User: The target is a YafO family toxin from a Pseudomonas type II toxin-antitoxin system, and the binder is a nanobody.

Target sequence: MLPPYFGREAAYVRPQAAINAGLMHIHIAIPPTVFPEHRPQYDRTCPMGDPNGDAALVYTQGLYEEDRYSLIALLHPDAHARARRREIMDYLARVASRFRDKY

Starting nanobody: QVQLAESGGGLVQPGGSLRLSCSASGGTSSILLMGWYRQAPGKQRELVASIIEFKFGNTNYADSVKGRFTISRDNVEKRVYLEMNNLKPEDTAVYYCNALTLVGYYWGQGTQVTVSS

Co-folded model of the target and the binder:
Amino acid sequence: MLPPYFGREAAYVRPQAAINAGLMHIHIAIPPTVFPEHRPQYDRTCPMGDPNGDAALVYTQGLYEEDRYSLIALLHPDAHARARRREIMDYLARVASRFRDKY
Amino acid sequence: QVQLAESGGGLVQPGGSLRLSCSASGGTSSILLMGWYRQAPGKQRELVASIIEFKFGNTNYADSVKGRFTISRDNVEKRVYLEMNNLKPEDTAVYYCNALTLVGYYWGQGTQVTVSS
Repeated sequence: MLPPYFGREAAYVRPQAAINAGLMHIHIAIPPTVFPEHRPQYDRTCPMGDPNGDAALVYTQGLYEEDRYSLIALLHPDAHARARRREIMDYLARVASRFRDKY
Repeated sequence: QVQLAESGGGLVQPGGSLRLSCSASGGTSSILLMGWYRQAPGKQRELVASIIEFKFGNTNYADSVKGRFTISRDNVEKRVYLEMNNLKPEDTAVYYCNALTLVGYYWGQGTQVTVSS
């Protein structure tokens, strides 16, 4: 069971390298930001316009070993803007691909 | 599960410096981010600085402390520091260490910093 400060999980849909590397993320509420207590996890997203409350944990699942995961990065502050930076996402995709080449 | 202990607070004159330390023990392998928060009387607790535990992580600072405060961690990854320079009366607060982990938030007991003539 995930703590209440974990939010919606989703795959990254750009750039292509992130898609190919199976990059995933989950939103994180960093204090003083909290997700509304009645909101289900799939609807918990970080608030727009608050960079210090905008965080995402980046991870990937193993290609050959589906029960194995790698935690790659925490994007903070301004996780949405950081995820739009090609140089950041290409780097994270390379890390994920190296993990998935083995697992 | 994670226990946090702060030290290094005290009384200092304006323009002075202090170094806060936070030691973490227990299930520290689950820590994603460490940070310093502060709370002045009658105010809400606010983020001062944070440092991401991942190898390629970054530091983040509140605008009010940028250029004056530096967060860092030691090579053994069990201790986080806040170097506070050019201190101002507005920096007077209880400073708390915080750990964001895979299983919960954890807080230290706080250390008092007082900047006064």

Where is the site?

Advisor: It is a largely hydrophobic surface that includes the target's strand residues Ile28, Leu57 and Leu71 through Leu74, bordered by Tyr5, Pro31 and Pro77 in loops and Asn52 and Tyr91 in helices. Numbering runs sequentially along each chain, without an antibody scheme. Every structure and outcome here is computed from a model of the interface, not measured.

User: With the starting nanobody as the reference, what do Phe56Tyr and Asn58Arg in CDR2 do alongside Gly104Pro in CDR3?

Advisor: Predicted affinity decreases sharply, and no reliable pose emerges. In the reference, Phe56 rests on the target's Tyr91, Asn58 grazes its His76, Pro77 and Arg82, and the Gly104 backbone hydrogen-bonds to its Tyr5. Proline might distort that backbone, or arginine might repel Arg82, but the effects cannot be separated.

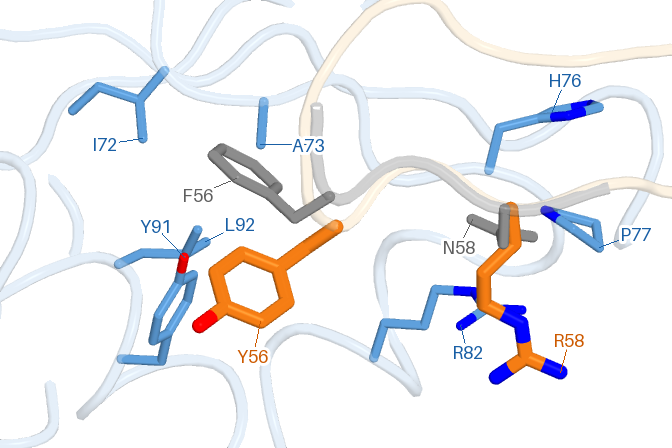
Phe56Tyr and Asn58Arg overlaid on the reference pose near target Tyr91 and Arg82, with old side chains gray, new ones orange and target residues blue. In every panel, a dashed line is a polar contact in that particular model; some don't hold up in repeat predictions, and the text doesn't count them.

User: What about Ser50Asn, Leu102Tyr and Tyr105Arg?

Advisor: Again predicted affinity decreases steeply, with the placement uncertain. Ser50 only brushes the target's His76, but the CDR3 changes alter firmer contacts: Leu102 lies against the target's Leu71, while Tyr105 covers its Tyr5 and Pro31 and hydrogen-bonds to its Ala29 backbone. Added bulk and charge may suit these nonpolar surfaces poorly.

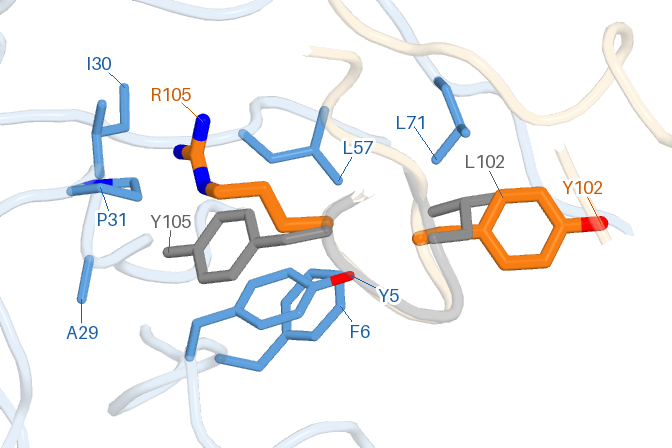
Leu102Tyr and Tyr105Arg overlaid on the reference pose near target Leu71, Tyr5 and Pro31.

User: And Asn58Asp with Gly104Val?

Advisor: The pair decreases predicted affinity and leaves the pose in doubt. Aspartate might seem a match for the target's Arg82, but nothing establishes a salt bridge. Branched valine could strain the backbone that bonds to the target's Tyr5.

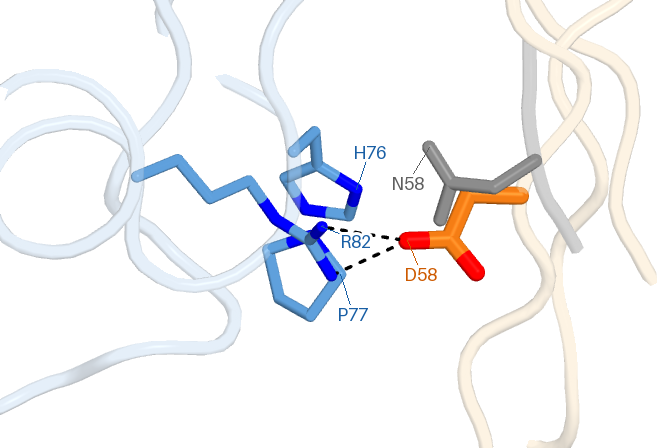
Asn58Asp beside target His76, Pro77 and Arg82.

User: How do Ile52Leu and Lys55Leu fare in CDR2?

Advisor: Predicted affinity decreases, without a trustworthy pose. Ile52 sits against the target's Leu74, whereas Lys55 has no consistent partner. Leucine branches differently from isoleucine and may fit less well, though either change could be responsible.

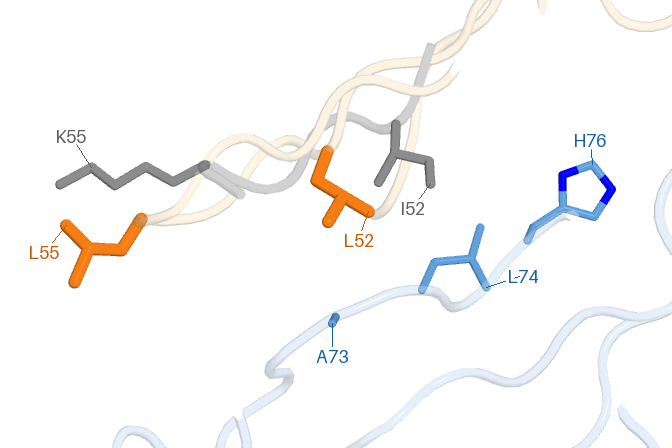
Ile52Leu and Lys55Leu near target Ala73, Leu74 and His76.

User: What happens with Phe54Val and Gly104Ala?

Advisor: Predicted affinity is essentially unchanged, so the reference stays. Phe54 spans the target's Leu57 and Leu71 through Leu74; valine gives up Leu57 and Leu74, suggesting that the ring's full reach is dispensable. Ala104 keeps the backbone bond to the target's Tyr5, so a methyl group apparently fits there.

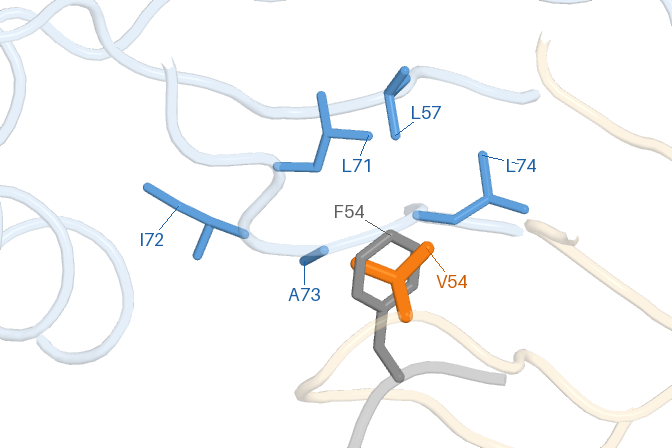
Phe54Val beside target Leu57 and Leu71 through Leu74.

User: Suppose Leu32Tyr in CDR1 comes with Phe54Tyr and Asn58Asp?

Advisor: A large decrease in predicted affinity follows, and the model finds no dependable pose. The binder's Leu32 normally meets the target's Leu57, which Phe54 also touches, so larger, hydroxyl-bearing side chains might crowd that patch. Asp58 may contribute too.

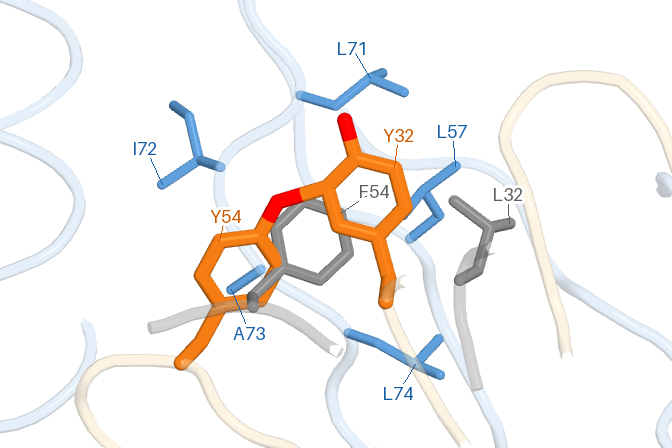
Phe54Tyr and Leu32Tyr around target Leu57, Leu71 and Leu74.

User: What do Leu33Asn and Leu102Gly do?

Advisor: They decrease predicted affinity, and the binder's position becomes unclear. Leu33 in CDR1 contacts the target's Leu74, and Leu102 its Leu71. Making one polar and stripping the other of its side chain probably sacrifices hydrophobic burial.

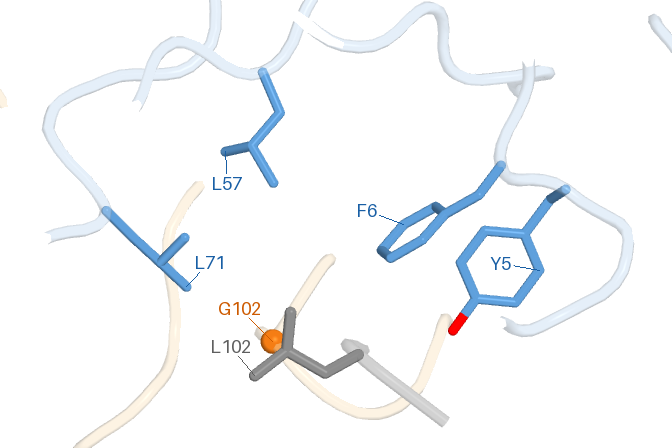
Leu102Gly near target Leu57 and Leu71.

User: How about Leu32Val, Ser50Trp and Thr101Asn?

Advisor: Here predicted affinity decreases, with no convincing pose. Valine may fall short of the target's Leu57, and tryptophan may crowd its His76. Thr101 in CDR3 bonds to the target's Tyr5 through its backbone, which asparagine could in principle also do.

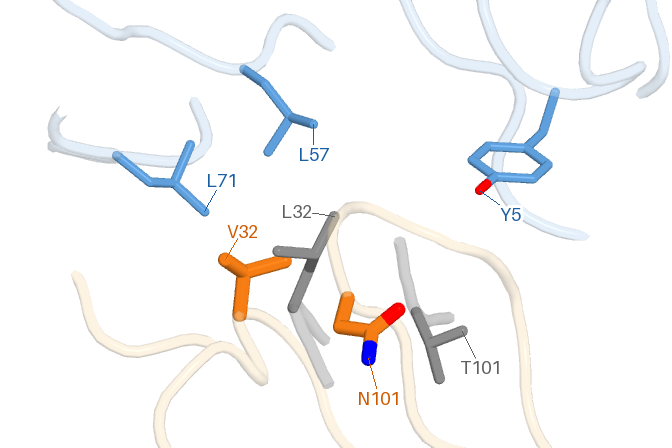
Leu32Val and Thr101Asn near target Leu57 and Tyr5.

User: What comes of pairing Phe54Tyr with Tyr105Val?

Advisor: Predicted affinity holds about level, and the reference stands. Tyr54 contacts only the target's Ile72 and Ala73. Val105 keeps the target's Tyr5 but loses Pro31 and the Ala29 bond, while the binder's Asn60 picks up the target's His76. Tyrosine at 54 can evidently be tolerated, which points toward its companions in the earlier trial.

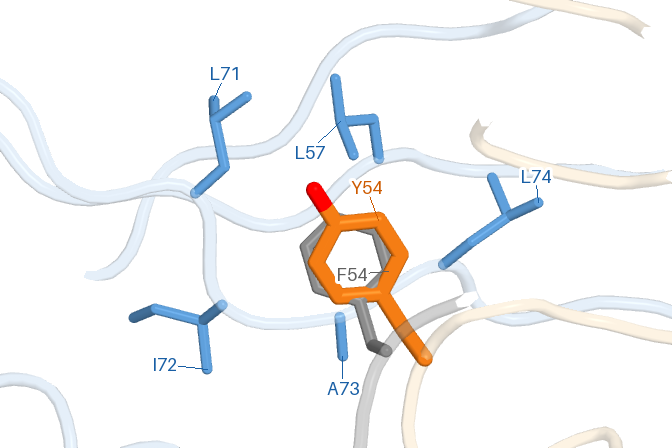
Phe54Tyr beside target Ile72, Ala73 and Leu74.

User: And Thr101Leu with Tyr105Asn?

Advisor: There is no appreciable change in predicted affinity, so neither is kept. Leu101 preserves the bond to the target's Tyr5, as a backbone interaction allows. Asn105 retains only its contact with Tyr5, and the binder's Leu100 leaves the target's Ile28. Position 105 seems not to need a ring.

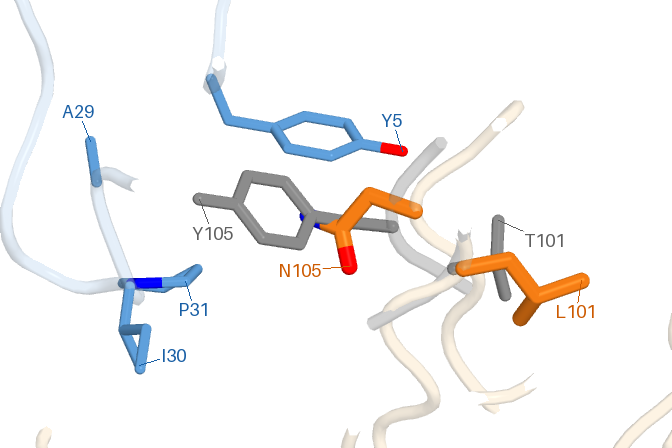
Tyr105Asn and Thr101Leu near target Tyr5, Ala29 and Pro31.

User: What about Phe54Ile, Asn58Gly and Tyr105Ile?

Advisor: Predicted affinity increases substantially, and this design becomes the reference. Ile54 settles on the target's Ala73 and Leu74, and Gly58 has no lasting contact. Ile105 loses the Ala29 bond but holds both Tyr5 and Pro31 of the target, unlike valine or asparagine. The binder's Leu33 also gains the target's Ile30. Compact hydrophobic side chains may let the loops seat better, although no single change can take the credit.

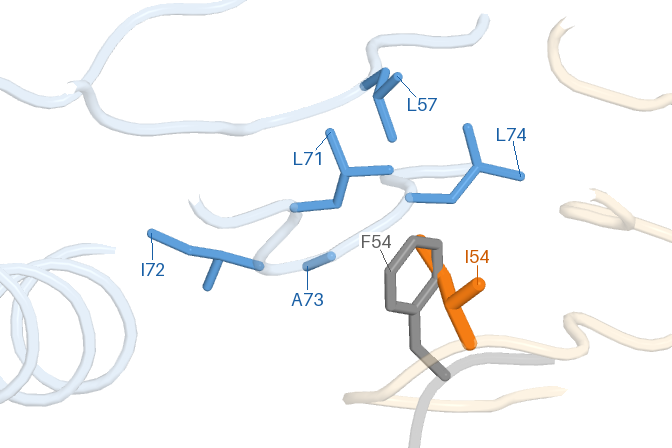
Phe54Ile beside target Leu71, Ala73 and Leu74.

User: From that reference, what do Leu100Arg and Leu102Glu do in CDR3?

Advisor: They bring a steep decrease in predicted affinity. Leu100 lies on the target's Tyr5, Ile28 and Ile30; arginine abandons both isoleucines, reaching Pro31 and bonding to the Ala29 backbone instead. Glu102 still meets the target's Leu71, now placing charge against a nonpolar surface.

Elsewhere the binder's Leu32, Leu47 and Lys55 gain contacts, but Leu33 loses the target's Leu74, and the framework's Tyr37 and Asn60 lose hydrogen bonds to the target's Pro31 backbone and Asn52. The new contacts apparently cannot offset these losses and the cost of burying charge.

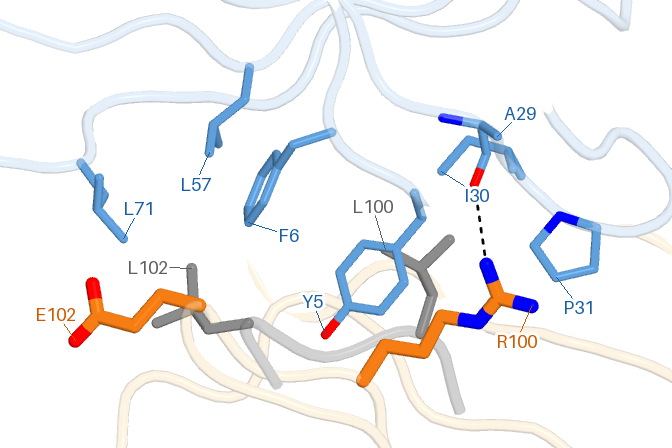
Leu100Arg and Leu102Glu near target Tyr5, Ala29, Pro31 and Leu71.

User: How do Leu32His, Lys55Arg and Phe56Leu turn out?

Advisor: Predicted affinity decreases greatly, and the pose is unresolved. In this reference, Lys55 and Phe56 only skim the target around Ala73, so their contacts explain little. Polar histidine against the target's Leu57 is a plausible but unproven cause.

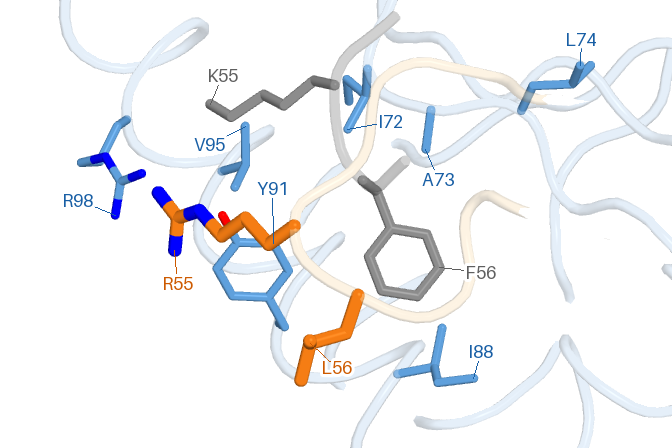
Phe56Leu and Lys55Arg overlaid on the reference pose near target Ile72, Ala73 and Tyr91.

User: What if CDR1 takes Leu32Phe and Leu33Gln?

Advisor: The decrease in predicted affinity is large, with no credible placement. Phenylalanine may be too bulky beside the target's Leu57, and glutamine puts an amide where leucine meets the target's Ile30 and Leu74.

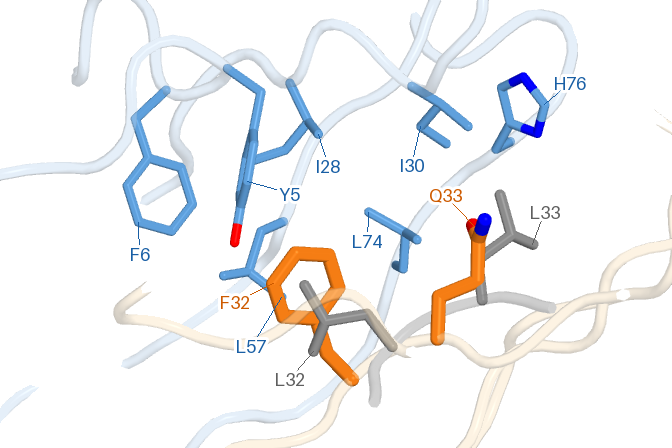
Leu32Phe and Leu33Gln near target Leu57, Ile30 and Leu74.

User: And Lys55Gly with Thr101Ser?

Advisor: Predicted affinity increases, and both changes enter the reference. Gly55 grazes the target's Ile72 and Ala73 as lysine does, and Ser101 keeps the backbone bond to its Tyr5. The visible gain is next door, where the binder's Phe56 reaches the target's Leu92. Glycine may let CDR2 bend toward that helix, but its effect is not isolated from serine's.

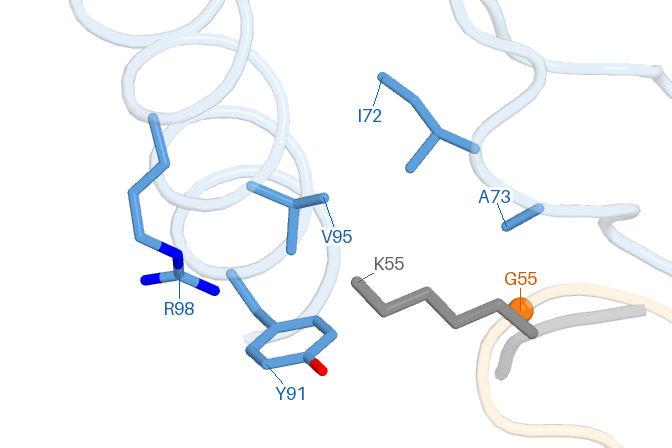
Lys55Gly near target Ile72, Ala73 and Tyr91.

User: What do Ile52Trp, Leu100Trp and Ile105Trp do?

Advisor: Together they decrease predicted affinity heavily and yield no reliable pose. Ile52 fits against the target's Leu74 and His76, Leu100 against its Tyr5 and Ile28, and Ile105 against its Tyr5 and Pro31. Tryptophan is hydrophobic, but so many large rings probably overfill these spaces.

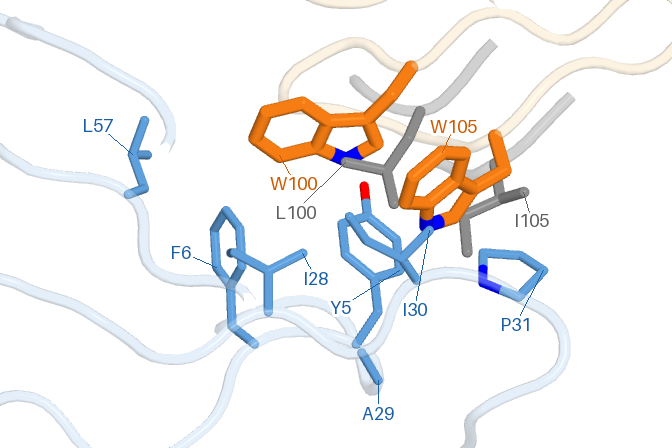
Leu100Trp and Ile105Trp near target Tyr5, Ile28 and Pro31.

User: Which design is best overall?

Advisor: The one carrying Phe54Ile, Lys55Gly, Asn58Gly, Thr101Ser and Tyr105Ile. Its predicted affinity is far above that of the start, and its interface is modelled with confidence.

Final nanobody: QVQLAESGGGLVQPGGSLRLSCSASGGTSSILLMGWYRQAPGKQRELVASIIEIGFGGTNYADSVKGRFTISRDNVEKRVYLEMNNLKPEDTAVYYCNALSLVGIYWGQGTQVTVSS

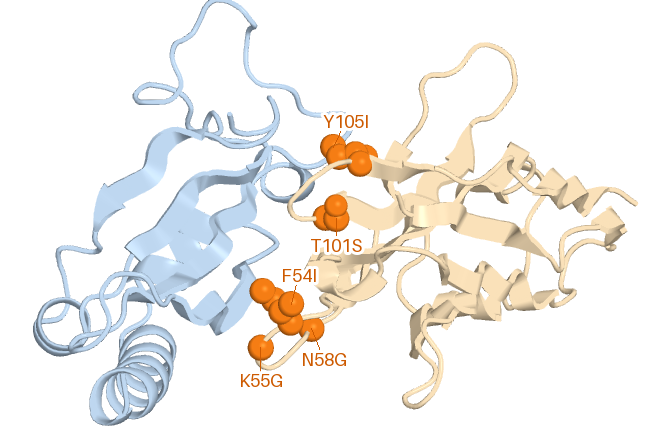
The final complex, with the target pale blue, the binder pale orange and side chains that differ from the start as orange spheres.

User: What does this target want from a binder?

Advisor: The predictions favor medium-sized aliphatic side chains on its hydrophobic surface. The binder's Leu32 covers the target's Leu57; Leu33, Ile52 and Ile54 surround its Leu74; Leu102 meets its Leu71; and Leu100 and Ile105 flank its Tyr5. The binder's Phe56 adds a ring against the target's Tyr91 and Leu92.

They also favor small residues at binder positions 55, 58 and 104, and keeping the backbone bonds from 101 and 104 to the target's Tyr5. In the framework, Tyr37 and Trp107 hold the target's Pro31, while Leu47 and Asn60 engage its Asn52.

Positions 54, 101 and 105 tolerate some variety. The predictions disfavor charge at 100 and 102, polar residues at 33, replacing Leu32, proline or valine at 104, and clustered tryptophans. Because the changes come in groups, these preferences are inferences from combinations.